# Fitting an antibody to an OB domain

The surface this antibody covers takes in a short helix, the loop and strand that follow it, and a neighbouring loop bearing two serines. It belongs to an OB domain-containing protein from Bowdeniella. Every structure and binding effect described here comes from computation rather than experiment.

Target: MATSTQHGLPIAEVHPRMRARVAGRVSAVTYRPESRNPQLRARLTDSSGSLDLVFHGRREIAGITPGRHLIATGTVYEENGDIVIFDPEYRLLPSGSLDL

Starting antibody Fv: VH: DVQLQESGPSLVKPSQTLSLTCSVTGDLSTSKILSWIRKFPGNRLEYMGYVSDTGYPYYNPSLKSRISITRDTSKNQYYLDLNSVTTEDTATYYCANRNLKYWGQGTLVTVSA VL: DIVLTQSPATLSVTPGNSVSLSCRASQSVDEFLHWYQQKSHESPRLLIKFASELESGIPSRFSGSGSGTDFTLSINSVETEDFGMYFCQQHRKVLRTFGGGTKLEIK

The two are predicted to dock like this:
Amino acid sequence: MATSTQHGLPIAEVHPRMRARVAGRVSAVTYRPESRNPQLRARLTDSSGSLDLVFHGRREIAGITPGRHLIATGTVYEENGDIVIFDPEYRLLPSGSLDL
Amino acid sequence: DVQLQESGPSLVKPSQTLSLTCSVTGDLSTSKILSWIRKFPGNRLEYMGYVSDTGYPYYNPSLKSRISITRDTSKNQYYLDLNSVTTEDTATYYCANRNLKYWGQGTLVTVSA
Amino acid sequence: DIVLTQSPATLSVTPGNSVSLSCRASQSVDEFLHWYQQKSHESPRLLIKFASELESGIPSRFSGSGSGTDFTLSINSVETEDFGMYFCQQHRKVLRTFGGGTKLEIK
Repeated sequence: MATSTQHGLPIAEVHPRMRARVAGRVSAVTYRPESRNPQLRARLTDSSGSLDLVFHGRREIAGITPGRHLIATGTVYEENGDIVIFDPEYRLLPSGSLDL
Repeated sequence: DVQLQESGPSLVKPSQTLSLTCSVTGDLSTSKILSWIRKFPGNRLEYMGYVSDTGYPYYNPSLKSRISITRDTSKNQYYLDLNSVTTEDTATYYCANRNLKYWGQGTLVTVSA
Repeated sequence: DIVLTQSPATLSVTPGNSVSLSCRASQSVDEFLHWYQQKSHESPRLLIKFASELESGIPSRFSGSGSGTDFTLSINSVETEDFGMYFCQQHRKVLRTFGGGTKLEIK
């Protein structure tokens, strides 16, 4: 119980309107280069589930690539039924630094 | 437009395993969590647990030794198994999505010799 | 477990009058308190989410207020289709819990 919150909540346990700290591995990155609202979407995955980290105004962010472990913090929203964190605070982690 | 439907036997004998299926029509993937809830005679509701889109389960501690919640993504089906039932497990069983907005119609399971 | 205590257990009302239903939590649930209606032979129907946000499709005569431990569901000018059971539910903790319910019945 207490050890699971050292690095963040399990992703399955976040819900809209909470401010959450989550940790996991980037499992996919999608670029939306459309001119009006470009987005970089990084799917963060832990043993319990996945959520999307959505970054506006960037085509890429150094180090946010599939396989990267990171910690992200921000307010959780629901977008079309999906759980997302927009423009989170984040910290990239060395490979293998999290025991997910 | 999401529809959930519970199915399974309506009568189970004591000491047996209660097994139910929740069939999902529509896009539950936007919710990513499937919950089971039961309502006892007398209108008491109890949250039983969930399973996530990765197969990660959470169980109500009062049931943890007896309960299993699983899924088959190829069939868009979710399963509840409750072992070693007694008459106190007689209830209407529901499946529901993450925020408990979409519920199945419920299925009454009676535990009786 | 977070215990939710609903009062009254039964509330008799003449259609057209207004009512308030109470839900009290054994510890703070912040705003993570939701209200449901359940009529005979139906599944629970979400009315109010996050204490005060009206769910899409729910008539505006329903409203919710409160935060922390004390919450109220109000029904302005009760209609005949409003009779049934009302439950509060918290999701502040992973283990969701429900109140014991208030039966709203015709006087």

HC and LC mark the antibody's heavy and light chains, each numbered sequentially. Each mutant is built on and compared with the reference, the best design so far.

## 1. Does HC asparagine 99 to tyrosine improve, impair or maintain binding?

It likely improves it. In CDR-H3, Asn99 has no steady contact, whereas tyrosine rests against target Pro16 and Glu78, probably because its ring reaches farther. HC Arg98 also gains a hydrogen bond to the backbone of target Ile11. This mutant becomes the reference.

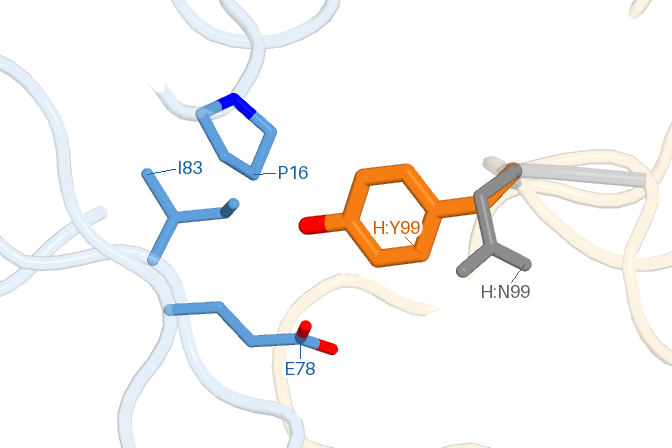
HC asparagine 99 (gray) to tyrosine (orange), with target Pro16, Glu78 and Ile83 in blue. Throughout, dashed lines are the polar contacts of just the one model drawn; the text counts only contacts that most of the models share.

## 2. How do HC tyrosine 58 to arginine and LC histidine 91 to phenylalanine alter recognition?

Predicted recognition improves. In CDR-H2, arginine forms a salt bridge with target Glu13, where tyrosine had no lasting contact. In CDR-L3, phenylalanine preserves histidine's packing and backbone hydrogen bond with target His15. This comparison cannot divide the credit, and both mutations join the reference.

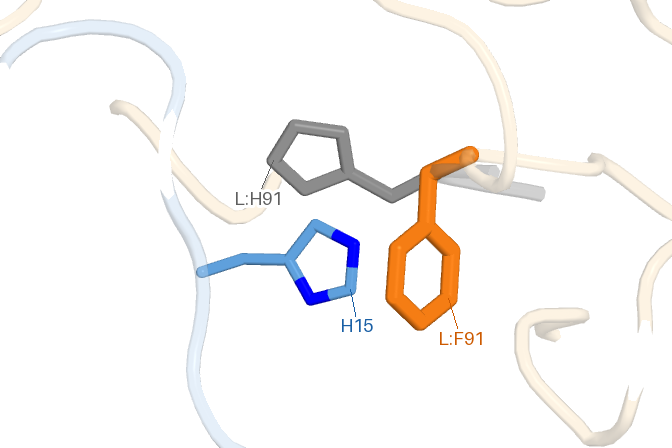
LC histidine 91 to phenylalanine, beside target His15.

## 3. Is HC arginine 58 to glutamate good or bad news?

Very bad news, the prediction says. The salt bridge gives way to a negative charge close to target Glu13, so attraction presumably turns into repulsion. Arg58 stays.

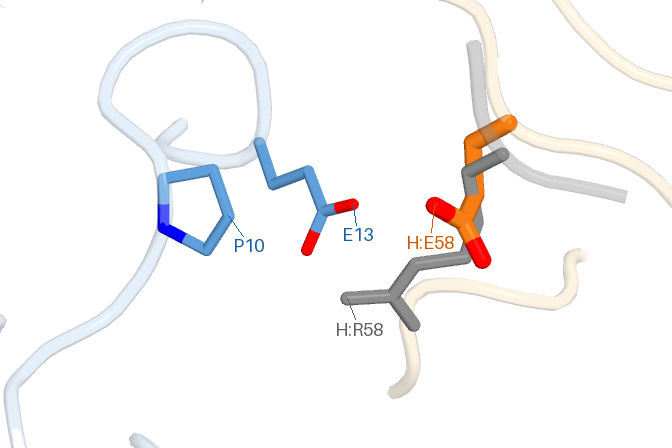
HC arginine 58 to glutamate, with target Pro10 and Glu13.

## 4. What's the verdict on HC tyrosines 50 and 56 to arginine?

Strongly unfavourable, with much weaker predicted binding. In the reference's CDR-H2, Tyr50 lies against target Ala12 and Glu13 and hydrogen-bonds to the latter, while Tyr56 covers target Pro10, Ser47 and Ser48. The mutant has no reliable docking position. Flexible, charged arginines may be poor substitutes for these flat rings.

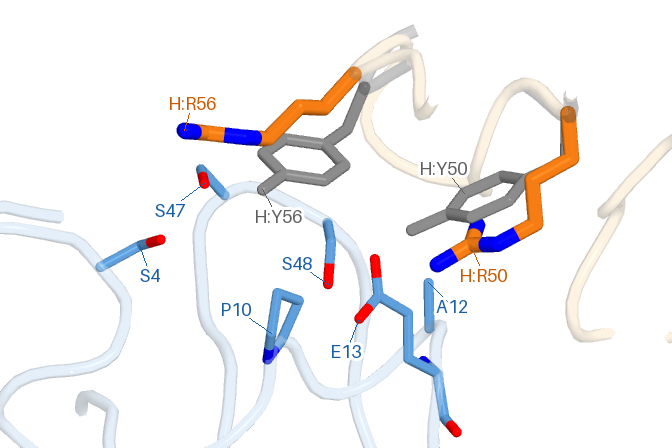
HC tyrosines 50 and 56 to arginine, overlaid on the reference pose near target Pro10, Ala12, Glu13, Ser47 and Ser48.

## 5. With HC threonine 30 to isoleucine and HC tyrosine 50 to threonine, is binding tightened or loosened?

Greatly loosened, by the look of the model, which cannot place the antibody with confidence. Thr30, in CDR-H1, normally touches target Gly81. Threonine at 50 is probably too short to do tyrosine's job on the helix, though either mutation could be responsible.

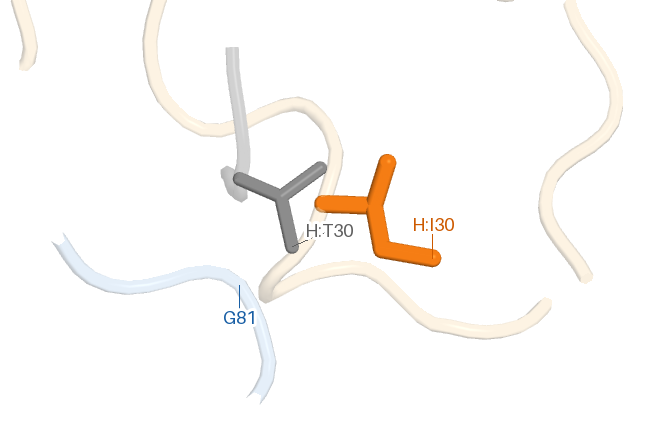
HC threonine 30 to isoleucine, near target Gly81.

## 6. Would the antibody bind better or worse after LC phenylalanine 91 to glutamate?

Worse, according to the prediction. Glutamate still touches target His15, but the backbone hydrogen bond disappears. A charged side chain may sit less snugly against histidine's ring than phenylalanine does.

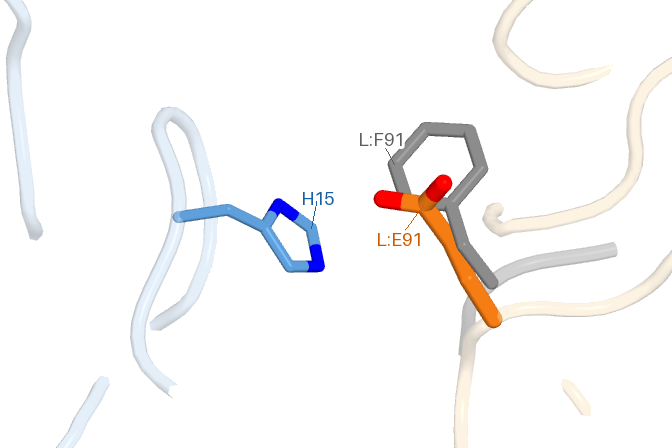
LC phenylalanine 91 to glutamate, beside target His15.

## 7. Does LC valine 94 to glutamate improve, impair or maintain binding?

It likely impairs it. Both side chains lie against target Glu13 from CDR-L3, but the mutation puts one acid next to another, a plausible cost that neutral valine avoids.

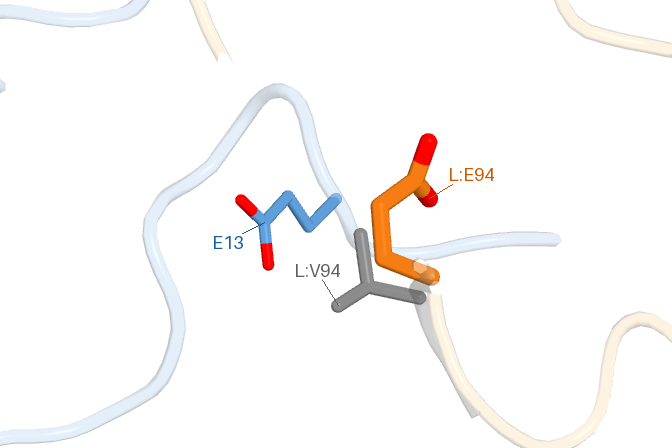
LC valine 94 to glutamate, beside target Glu13.

## 8. How do HC tyrosine 56 to threonine and LC phenylalanine 91 to proline alter recognition?

Modelled recognition worsens sharply. Threonine hydrogen-bonds to the backbone of target Ser47 but gives up tyrosine's broad packing. Proline touches target His15 without the backbone hydrogen bond. The antibody shifts, and new CDR-H1 contacts with target Gly81 and Asp82 apparently fail to compensate.

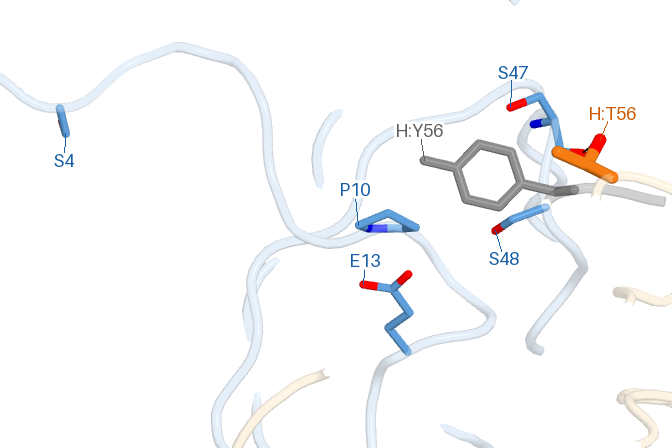
HC tyrosine 56 to threonine, with target Pro10, Ser47 and Ser48.

## 9. Are HC arginine 98 to phenylalanine and HC tyrosine 99 to asparagine good or bad news?

Neither: predicted binding is about the same. Arginine's hydrogen bonds to the backbone of target Ile11, Ala12 and Val14 vanish, as does tyrosine's contact with target Pro16, and neither replacement engages steadily. HC Thr30 picks up target Glu78 and Ile83, which may offset the losses. The reference stands.

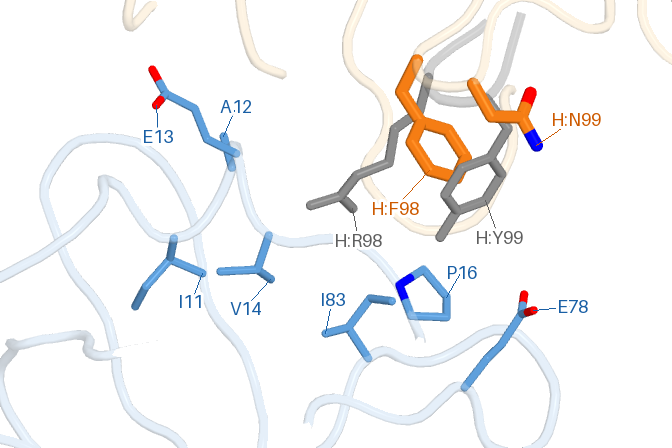
HC arginine 98 to phenylalanine and tyrosine 99 to asparagine, with target Ile11, Ala12, Val14 and Pro16.

## 10. What's the verdict on HC isoleucine 33 to leucine and LC phenylalanine 32 to tryptophan?

Very unfavourable in the model. Leucine maintains CDR-H1's contact with target Ala12. In CDR-L1, however, phenylalanine spans target His15, Arg17 and Met18, and tryptophan retains only Met18. The larger ring may fit poorly, although leucine's different branching could also matter.

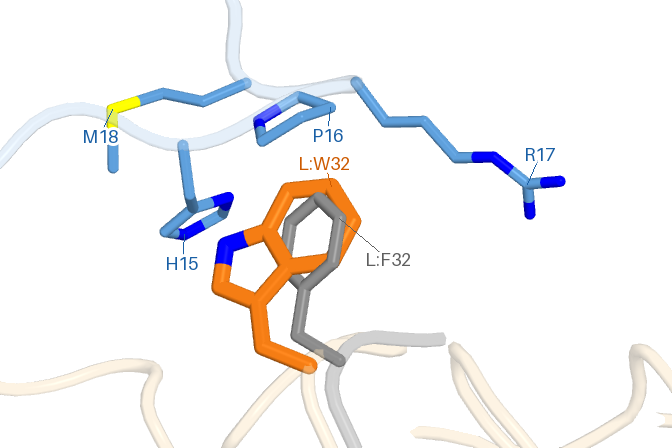
LC phenylalanine 32 to tryptophan, with target His15, Arg17 and Met18.

## 11. With HC tyrosine 56 to leucine and HC tyrosine 99 to arginine, is binding tightened or loosened?

Much loosened, it is predicted, and no dependable pose emerges. The rings covering target Pro10 and Pro16 go together. Aromatic rings often pack well on proline, but the two losses cannot be separated here.

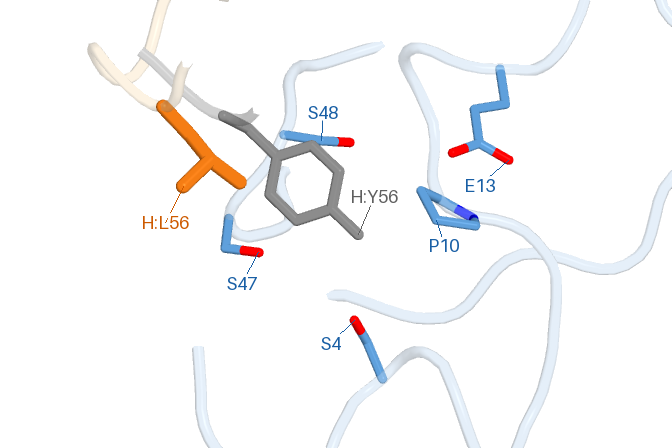
HC tyrosine 56 to leucine, with target Pro10, Ser47 and Ser48.

## 12. Would the antibody bind better or worse after HC isoleucine 33 to alanine?

Far worse, in the computed result. Alanine loses isoleucine's contact with target Ala12, the antibody shifts, and HC Tyr50 lets go of target Glu13. Isoleucine's bulk seems to hold the heavy chain in position on the helix.

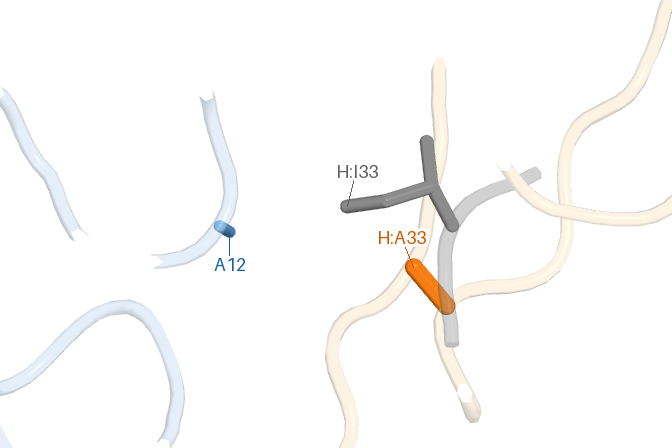
HC isoleucine 33 to alanine, beside target Ala12.

## 13. Does LC phenylalanine 91 to histidine improve, impair or maintain binding?

It likely impairs it. Packing and the backbone hydrogen bond with target His15 both survive, so the contacts offer no explanation. Still, this lone reversal suggests that phenylalanine contributed to mutant 2's gain, perhaps by being more hydrophobic.

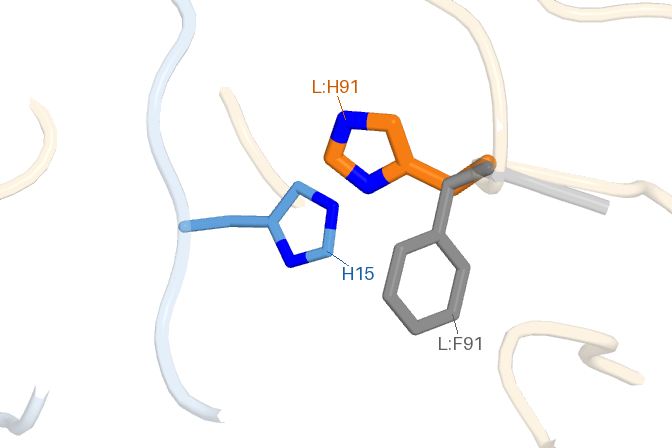
LC phenylalanine 91 to histidine, beside target His15.

## 14. How do HC tyrosine 50 to arginine and LC phenylalanine 50 to leucine alter recognition?

Predicted recognition worsens greatly, leaving the pose uncertain. One mutation removes the ring on target Ala12 and Glu13, the other the CDR-L2 ring against target Arg17. Arginine's charge might seem to suit Glu13, but it evidently cannot rescue this pair.

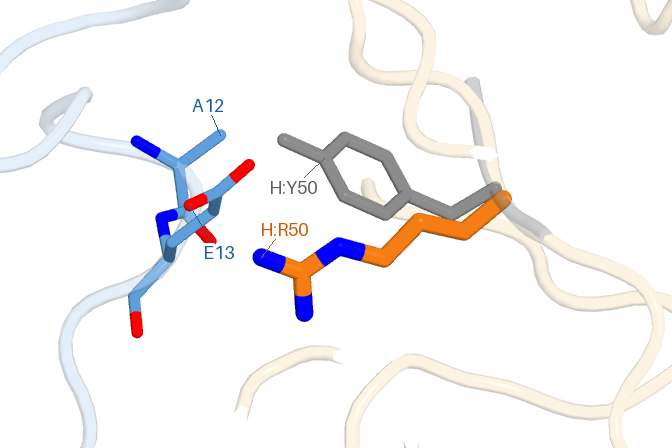
HC tyrosine 50 to arginine, overlaid on the reference pose near target Ala12 and Glu13.

## 15. Is LC phenylalanine 32 to glutamine good or bad news?

Bad news for expected binding. Glutamine keeps target His15 but loses Arg17 and Met18. Like tryptophan, it covers only part of the patch, suggesting that phenylalanine has the shape to span it.

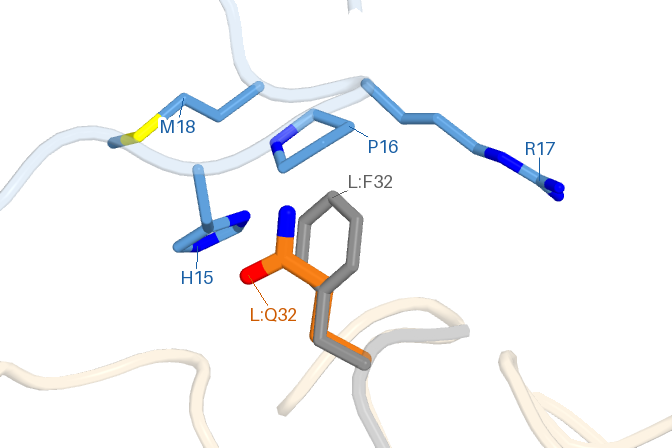
LC phenylalanine 32 to glutamine, with target His15, Arg17 and Met18.

## 16. What's the verdict on HC serine 29 to glycine and LC phenylalanine 91 to histidine?

Unfavourable, with weaker predicted binding. In CDR-H1, serine has no steady contact and glycine only grazes target Gly81. Histidine still touches and hydrogen-bonds to target His15, while LC Phe32 loses that residue. Histidine is a setback on its own, so glycine need not be to blame.

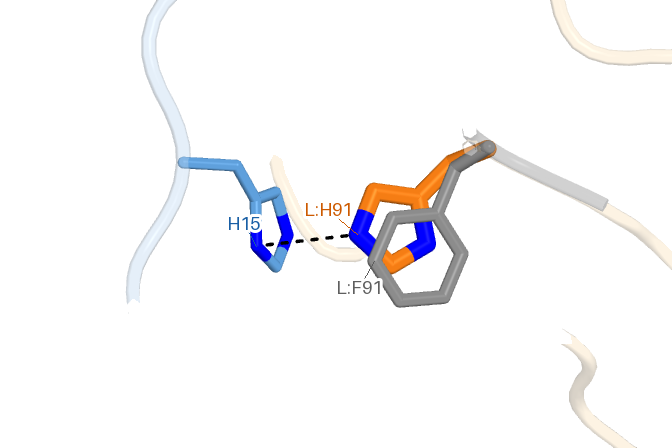
LC phenylalanine 91 to histidine, with target His15.

## 17. With HC serine 52 to alanine and HC tyrosine 56 to serine, is binding tightened or loosened?

Loosened a great deal, the model suggests. Alanine lacks the hydroxyl that bonds to the backbone of target Ser48, and HC Thr54 loses its bond there too. Serine at 56 merely brushes target Met1 and Ser47. CDR-H2 appears to surrender much of its hold on the serine loop.

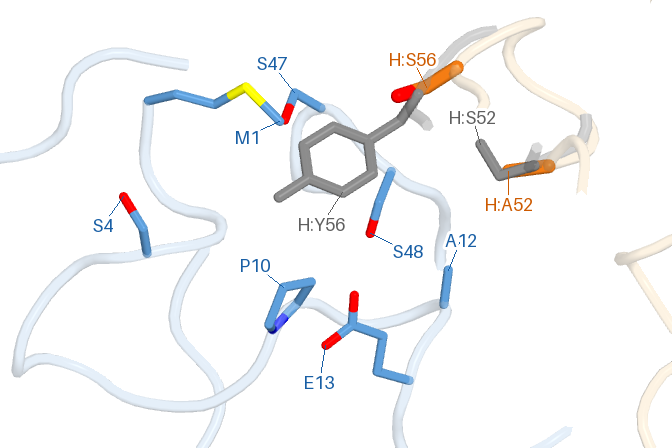
HC serine 52 to alanine and tyrosine 56 to serine, with target Pro10, Ser47 and Ser48.

## 18. Would the antibody bind better or worse after HC serines 29 and 31 to glycine?

Better, by prediction. Neither position contacts the target steadily, before or after. Between them, however, HC Thr30 gains hydrogen bonds to target Glu78 and the Gly81 backbone, and packs against target Ile83. Glycine's flexibility may let CDR-H1 settle closer. Both mutations are kept.

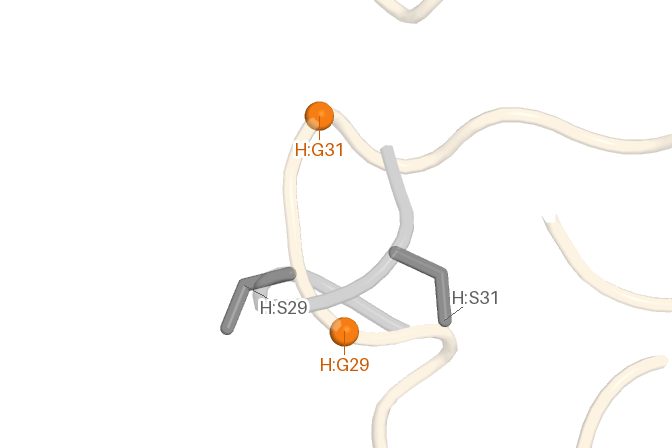
HC serines 29 and 31 to glycine, with the previous antibody overlaid on the new pose.

## What this target wants

Mutant 18 is the best design overall, with a confidently modelled interface and far better predicted binding than the start. It carries HC Gly29, Gly31, Arg58 and Tyr99, plus LC Phe91.

Final design: VH: DVQLQESGPSLVKPSQTLSLTCSVTGDLGTGKILSWIRKFPGNRLEYMGYVSDTGYPRYNPSLKSRISITRDTSKNQYYLDLNSVTTEDTATYYCANRYLKYWGQGTLVTVSA VL: DIVLTQSPATLSVTPGNSVSLSCRASQSVDEFLHWYQQKSHESPRLLIKFASELESGIPSRFSGSGSGTDFTLSINSVETEDFGMYFCQQFRKVLRTFGGGTKLEIK

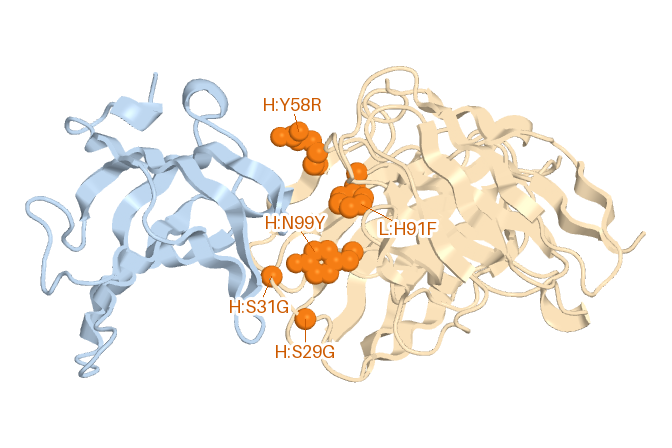
The final complex, with the target pale blue, the antibody pale orange and the mutated side chains as orange spheres.

On the target's helix, the predictions favor hydrophobic bulk at HC 33 against Ala12, and a positive charge at HC 58 and neutral valine at LC 94 beside Glu13. Along the target's His15 to Met18 stretch, they favor phenylalanines at LC 32 and 91, and the design retains a salt bridge from LC Glu53 to Arg17.

HC Tyr50 and Tyr56 look worth preserving, as do the HC Ser52 and Thr54 hydroxyls facing the serine loop, though this evidence comes from paired mutations. Glycines flanking HC Thr30 appear helpful, as does HC Tyr99, although CDR-H3 tolerates one double replacement.

The predictions argue against acids near target Glu13, shrinking HC Ile33, and replacing the aromatic rings that already span several target residues.